# Mutating a minibinder against a Capitella teleta lectin domain

The target was a C-type lectin domain-containing protein from Capitella teleta.

Target sequence: MGGSCYLINHDKLTWEEARENCKDVDADLASITGTNDQSYITALVKSMTGSSSYWTGGNDLDQESGWKWSDGSPFAYFYWADGEPNDAGGEEWCIEVETGKDAKWNDHHCTEPRASICKKSGV

Starting binder sequence: LTKIEKVKAFFAKLAKNFAEILGEDDYKAKNFTVNFDEEKGIYLASAEIDGWTYDFVLEDKGNLLLRISQ

Computed backbone of the complex, before any changes:
């Protein structure tokens, strides 16, 4: 296990566009599977300027299976901001991190443009 | 401030945030170095913390790559 790569992209893209952007460099939108992932992402996004919300791979797109990471990682670690998730009902929701909430998670409409975080493991 | 001075300030902030978030405090952040690659228009930084290497590449438009390796 040699390590991981994270890429911060400030282009404001919908969740699906952001995922395709990550796939173009052999990555996926970042999964957050434990405190290490969360800590690296927190340090990165708190240091950035120009963007305050970043797409992750978290999504509820099939609406019946619950939350998933787009890279297929187990969804067993949680870092939701207070009161989140707050509207997973009849709409498609995706997970973003917000720098103003210590990179805690928020659910947001997948079609809203956001910066994004790609992750590639085992590099 | 010049472009280089602004980038050095950015990496100093990044190193501080990394040390605080990872629980390593200021001790390990002091190994942080910054270089500019004029031919490619990118800024490079590197740090070693507890045997792990953290390599950063900053592009002019603000996009950032982090590689973590051992």
């Amino acid at each position: 296990m040699g390590g991981s790569c994270y890429l911060i992209n400030h282009d404001k893209l919908t969740w699906e566009e952001a995922r395709e952007n990550c796939k173009d460099v052999d990555a996926d939108l970042a999964s957050i599977t434990g405190t290490n992932d969360q800590s690296y992402i927190t340090a990165l996004v708190k240091s950035m300027t120009g963007s305050s919300s970043y797409w992750t791979g978290g999504n509820d797109l099939d609406q019946e299976s619950g939350w998933k990471w787009s890279d297929g990682s187990p969804f067993a670690y949680f870092y939701w901001a207070d009161g989140e998730p707050n509207d997973a009902g009849g709409e498609e929701w995706c997970i973003e991190v917000e720098t103003g909430k210590d990179a805690k998670w928020n659910d947001h409409h997948c079609t809203e443009p956001r910066a994004s975080i790609c992750k590639k493991s085992g590099v | 401030l010049t472009k280089i001075e602004k980038v050095k300030a950015f990496f100093a902030k990044l190193a501080k945030n990394f040390a605080e978030i990872l629980g390593e405090d200021d001790y390990k952040a002091k190994n942080f170095t910054v270089n500019f690659d004029e031919e490619k228009g990118i800024y490079l930084a590197s740090a070693e913390i507890d045997g792990w290497t953290y390599d950063f590449v900053l592009e002019d438009k603000g996009n950032l790559l982090l590689r973590i390796s051992q």

All structures and binding changes described here were computed predictions, with nothing measured at the bench.

## Candidate 1: F18V/L64W/L66F

In the starting binder, F18 on helix 1 lay against target Y40, A43 and L44. On strand 4, L64 and L66 paired through their backbones with target I8 and Y6, and also touched target M48 and L44. With these mutations, the binder was predicted to grip far more loosely than the reference, meaning the best design so far, here the starting one.

No reliable binding mode emerged, and the mutations were dropped. Two bulky aromatics may have crowded the interface while valine left a gap.

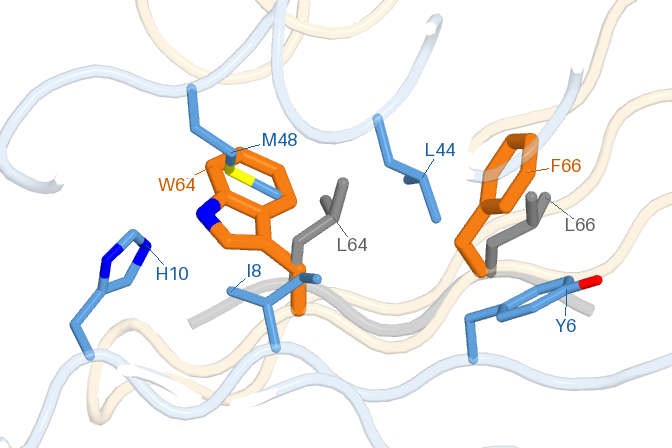
Binder L64W and L66F near target Y6, I8, L44 and M48, with old side chains gray, new ones orange and target residues blue. Here and below, any dashes link polar atoms that lie close in one sampled model; the text goes by what most predictions agree on, which may be fewer bonds.

## Candidate 2: T2S/L22I

Binder T2, in a loop, had no stable contact with the target, while L22 on helix 1 touched target Y40. The mutant was expected to bind about as well as the reference, which was retained.

Neither S2 nor I22 held a lasting contact, suggesting that the leucine's contact with target Y40 was dispensable in this setting.

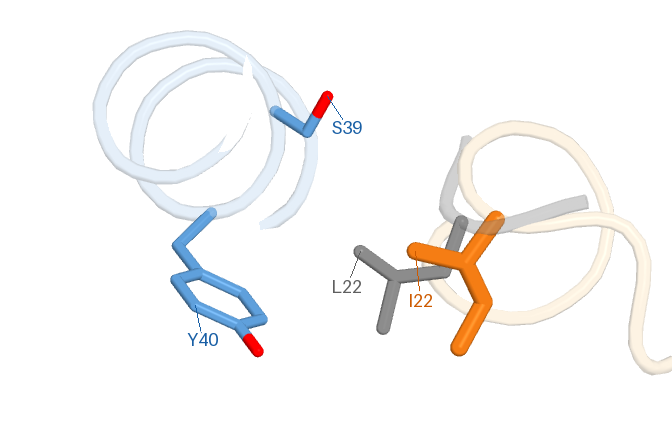
Binder L22I beside target S39 and Y40.

## Candidate 3: K61H/L65Y

The binder's loop residue K61 formed a salt bridge with target D11, and L65 on strand 4 rested on target L7. The modeled complex suggested that the pair loosened binding, so it was not kept.

Y65 still touched target L7, but H61 made no consistent contact, and binder Y54 lost its hydrogen bond to target Y40. Histidine is shorter than lysine and mostly uncharged, so the missing salt bridge was one plausible cost.

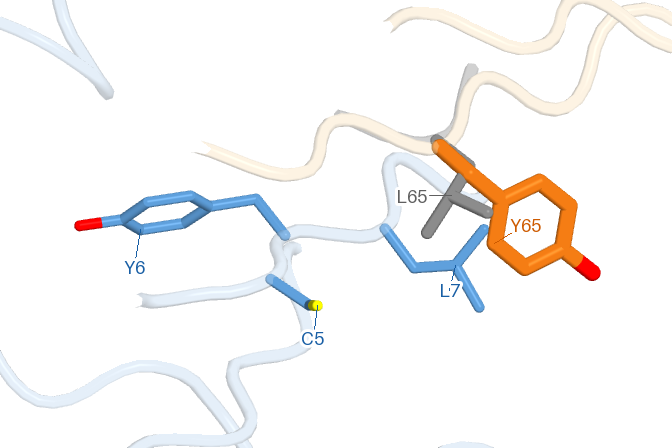
Binder L65Y near target C5, Y6 and L7.

## Candidate 4: Y54F/K61W/R67S

Y54, on binder strand 3, packed against target Y40 and hydrogen-bonded to it. Binder K61 paired with target D11, and R67 on strand 4 lay against target C5. According to the model, these mutations probably lowered affinity sharply, and they were discarded.

The binder could not be placed with confidence. Removing a hydroxyl and two positive charges may have cost too many polar interactions, although their separate effects were unresolved.

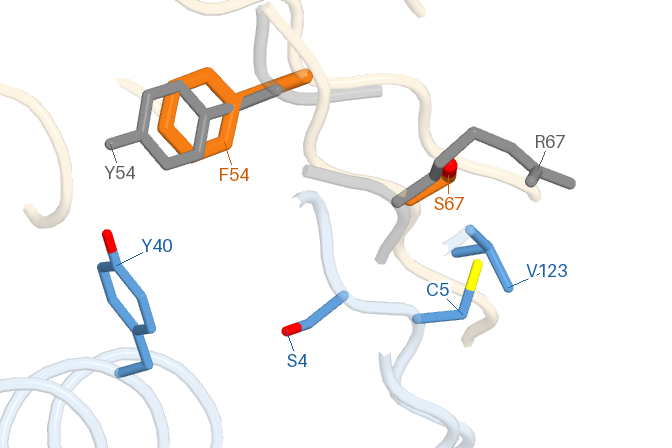
Binder R67S and Y54F with target S4, C5, Y40 and V123.

## Candidate 5: K61E/I68R

Binder K61 supplied the salt bridge to target D11. I68, on strand 4, paired with the backbone of target S4 and nestled against target Y6 and Y40. Once mutated, the binder was predicted to hold the target much more loosely, so the reference stood.

The model found no convincing complex. Glutamate would be expected to repel target D11, and arginine put a charge where a compact hydrophobic group had met two aromatic rings.

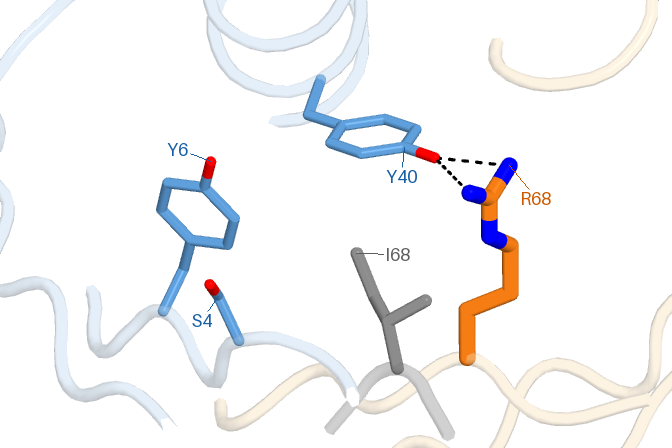
Binder I68R near target S4, Y6 and Y40.

## Candidate 6: Y54L/L66K/R67T

Binder Y54 contacted target Y40, L66 lay on target Y6 and L44, and R67 touched target C5. This mutant was expected to bind far less avidly than the reference and was set aside.

Its position on the target was uncertain. Burying a lysine in place of L66 seemed a likely penalty, though losing the ring at 54 could also have mattered.

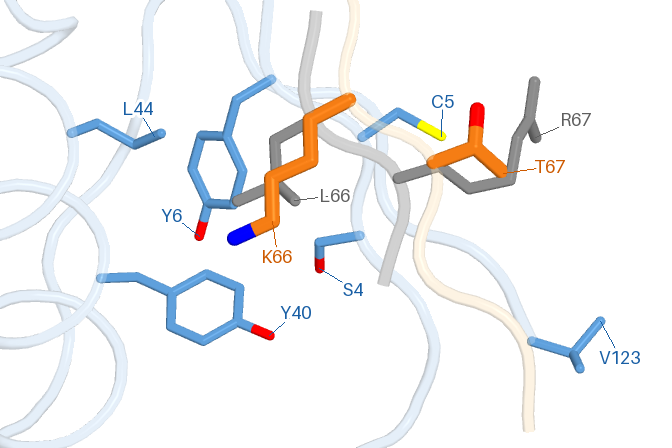
Binder L66K and R67T with target C5, Y6, Y40 and L44.

## Candidate 7: L22I/A47F

Binder L22 touched target Y40, whereas A47, on strand 2, had no regular contact with the target. The modeled complex indicated much tighter binding, and this candidate became the reference.

I22 now packed against target S39 and Y40, while F47 made no lasting contact. Binder F18 no longer touched target Y40, Y54 lost its hydrogen bond to that residue, and N63 stopped packing against target N9. Because L22I had been neutral alongside T2S, F47 may have filled space within the binder and repositioned the helix. A47F was never tested alone, however, and the contacts did not explain so large a gain.

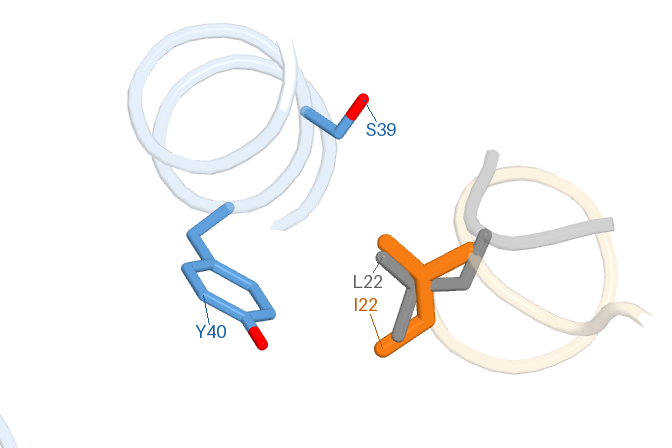
Binder L22I next to target S39 and Y40.

## Candidate 8: W52M/G62A/I68S

In the new reference, W52 on strand 3 touched target M1, the G62 backbone on strand 4 hydrogen-bonded to target H10, and I68 engaged target S4, Y6 and Y40. By the model's estimate, affinity probably fell steeply, and the mutations were rejected.

M52 lost its contact, and A62 only grazed target L7. S68 touched and hydrogen-bonded to target Y40 but gave up target S4 and Y6. The helix contacts also shifted, with binder I22 leaving target S39 and Y40. The new hydrogen bond apparently could not offset the lost strand pairing and packing.

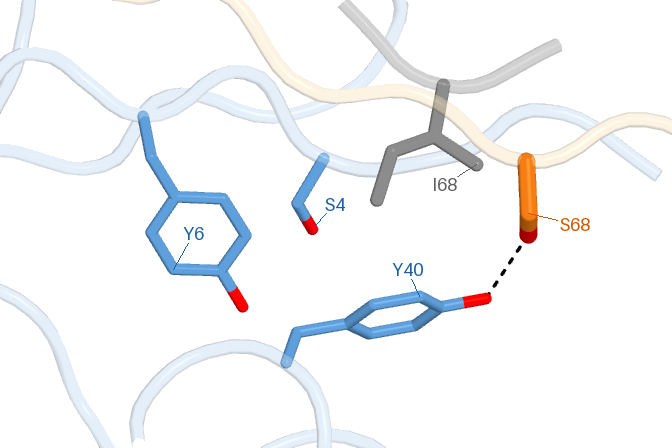
Binder I68S beside target S4, Y6 and Y40.

## Candidate 9: L14Q/Y54E/L64R

L14 on binder helix 1 touched target S47, Y54 rested on target Y40, and L64 paired with target I8 while contacting target M48. With these changes, the predicted grip was far weaker than that of the reference, which stayed in place.

No dependable arrangement was found. Three packing side chains had become polar or charged at once, which probably spoiled the hydrophobic face.

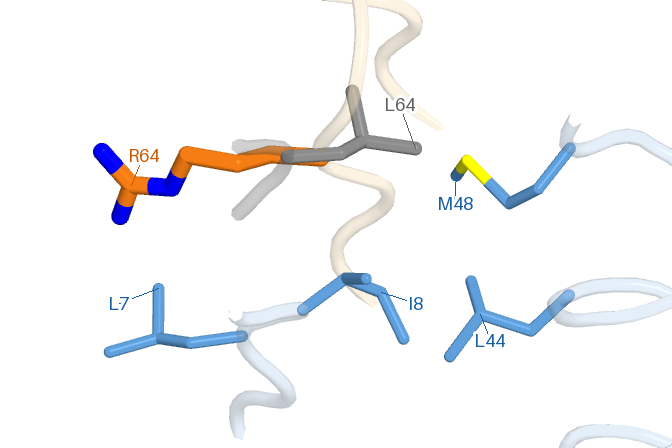
Binder L64R near target L7, I8, L44 and M48.

## Candidate 10: F10H/L66N

F10 on binder helix 1 lay against target S47 and M48, and L66 paired with target Y6 while touching target L44. The mutant was computed to bind much less avidly and was not carried forward.

The model could not settle on a bound position. Both replacements were more polar, and presumably made poorer partners for target L44 and M48.

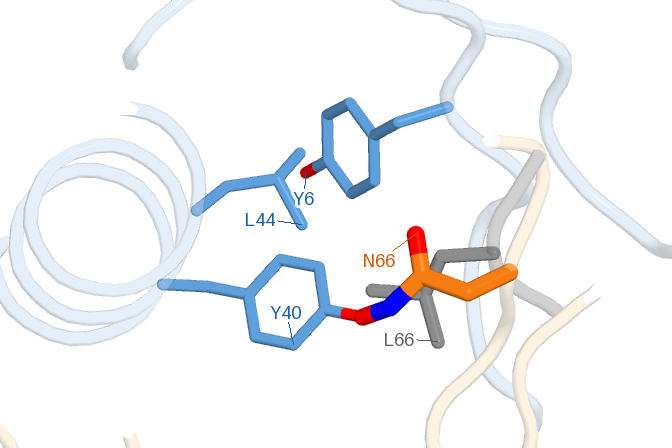
Binder L66N with target Y6, Y40 and L44.

## Candidate 11: L64E/L65Q

Of these neighbors on binder strand 4, L64 contacted target I8 and M48, and L65 covered target L7. The modeled complex pointed to greatly loosened binding, leaving the reference unchanged.

E64 kept the backbone pairing, packed against target I8 and M48, and gained a hydrogen bond to target H10. Q65 touched target C5 and L7. However, binder G62 and N63 lost their hydrogen bonds to target H10, and R67 left target C5. Stripping water from polar groups beside hydrophobic residues probably cost more than the new contacts returned.

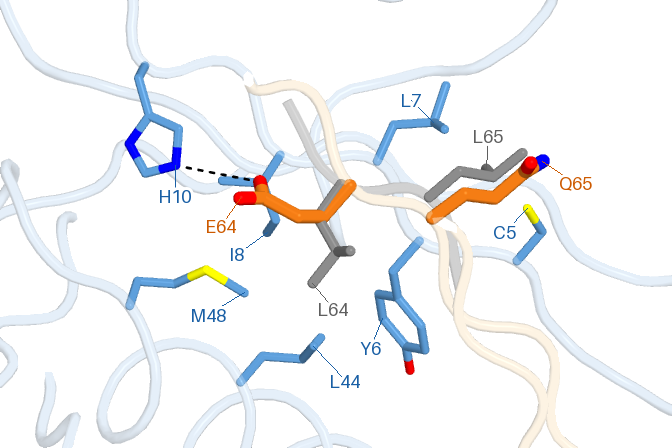
Binder L64E and L65Q near target C5, L7, I8, H10 and M48.

## Candidate 12: I22L/I68L

Binder I22 sat against target S39 and Y40, and I68 against target Y6 and Y40, with its backbone paired to target S4. Per the model, the two leucines probably lowered affinity, so the isoleucines stayed.

Both positions kept their contacts, L68 added packing against target S4, and binder N63 regained packing against target N9. The contacts therefore did not explain the loss. Isoleucine's beta branching may have suited the strand at 68, but the reversion at 22 could equally have been responsible.

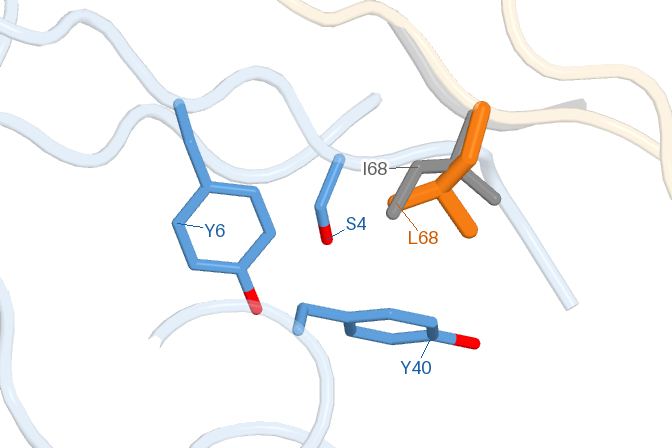
Binder I68L beside target S4, Y6 and Y40.

## Candidate 13: Y27G/V34M/E59D

Binder Y27 lay in a loop, V34 on strand 1 and E59 on strand 3, none in sustained contact with the target. Once these mutations were made, the binder was predicted to grip more tightly, and it became the reference.

The new residues made no stable target contacts either. The backbone hydrogen bond to target H10 passed from binder G62 to K61, which hardly explained the gain. An adjustment within the binder's fold was plausible, but no single mutation could be credited.

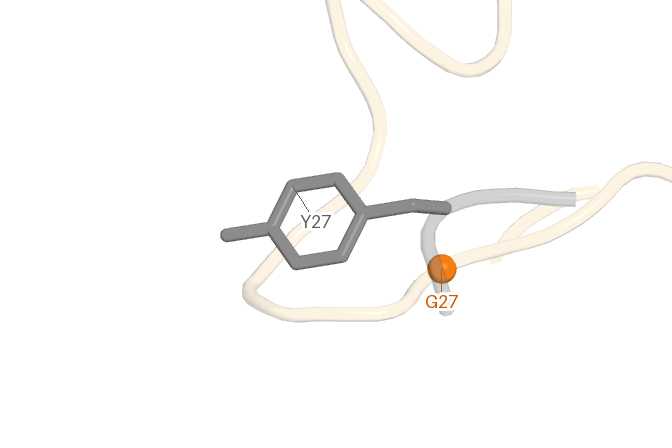
Binder Y27G, with no target residue close enough to be drawn.

## Candidate 14: N63Y/L64E/L66F

On binder strand 4, N63 hydrogen-bonded to the backbone of target H10, while L64 and L66 paired with target I8 and Y6 and touched target M48 and L44. The mutant was expected to bind far less avidly than the reference and was dropped.

Strand pairing survived, with E64 hydrogen-bonding to target H10 and F66 packing against target Y6 and L44. But Y63 traded its hydrogen bond for contact with target L7, binder K61 lost target H10, and I22 lost target S39. As in candidate 11, a carboxylate beside target I8 and M48 was a likely liability.

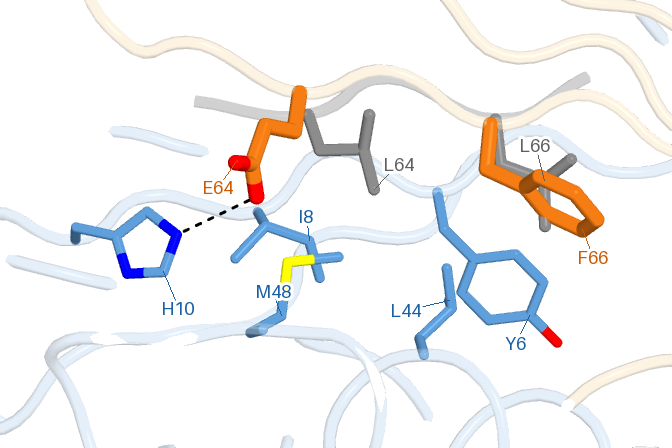
Binder L64E and L66F with target Y6, I8, H10, L44 and M48.

## Candidate 15: Y54Q/K61R

Binder Y54 leaned on target Y40, and the K61 backbone hydrogen-bonded to target H10. Modeling suggested that the pair loosened binding severely, and the reference was kept.

There was no trustworthy complex to inspect. Arginine preserved the charge, making the lost ring a tempting explanation. Yet every candidate altered at either position had fared worse, including the one with F54, so the cause remained open.

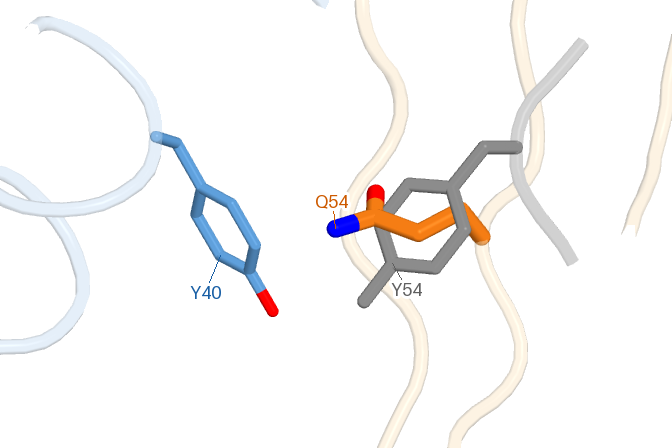
Binder Y54Q beside target Y40.

## Candidate 16: G62Q/L66Y

Binder G62 only brushed target H10 and M48, while L66 paired with target Y6 and touched target L44. In the model, these mutations probably reduced affinity greatly, and neither was adopted.

Q62 made the same glancing contacts, and Y66 kept the backbone pairing while packing against target Y6 and L44. Binder K61 lost its hydrogen bond to target H10, and I68 came away from target Y6. The larger side chains may have disturbed both ends of the strand.

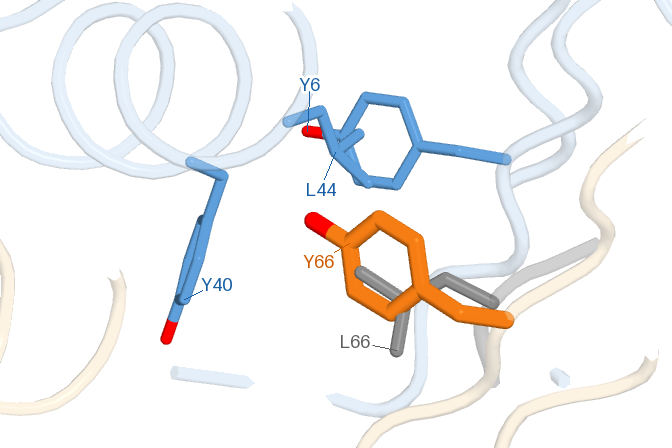
Binder L66Y near target Y6, Y40 and L44.

## The final design and what the target favored

The best design was candidate 13, which carried L22I/Y27G/V34M/A47F/E59D and was predicted to bind far better than the start, with a confidently modeled interface.

Final binder sequence: LTKIEKVKAFFAKLAKNFAEIIGEDDGKAKNFTMNFDEEKGIYLASFEIDGWTYDFVLDDKGNLLLRISQ

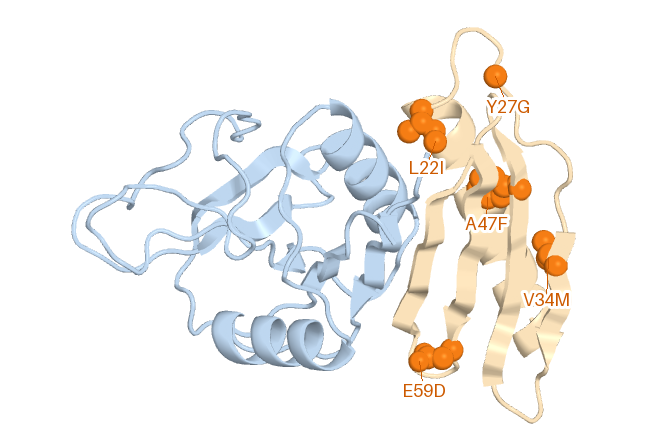
The final complex, with the target pale blue, the binder pale orange and side chains that differ from the start as orange spheres.

The predictions favored a binder strand paired with the target's, through backbone hydrogen bonds from L64, L66 and I68 to target I8, Y6 and S4. Aliphatic side chains suited this strand: L64 on target M48, L65 on target L7, L66 on target L44, and I68 on target Y6 and Y40. Binder K61 and N63 hydrogen-bonded to target H10, with a small glycine between them, and R67 lay on target C5.

Alongside, the binder's helix presented hydrophobic F10, L14, F18, I21 and I22 to the target surface from S39 to M48. Its polar N17 hydrogen-bonded to target S47, while binder Y54 supplied an aromatic partner for target Y40.

Since mutations always came in groups, preferences at single positions remained inferences. The predictions disfavored candidates with charged or polar residues at binder 64, 66 or 68, aromatics at 64 through 66, or replacements for Y54 or K61. They favored preserving the paired strand and its hydrophobic packing, keeping an aliphatic residue at 22, and seeking gains at positions outside the direct interface.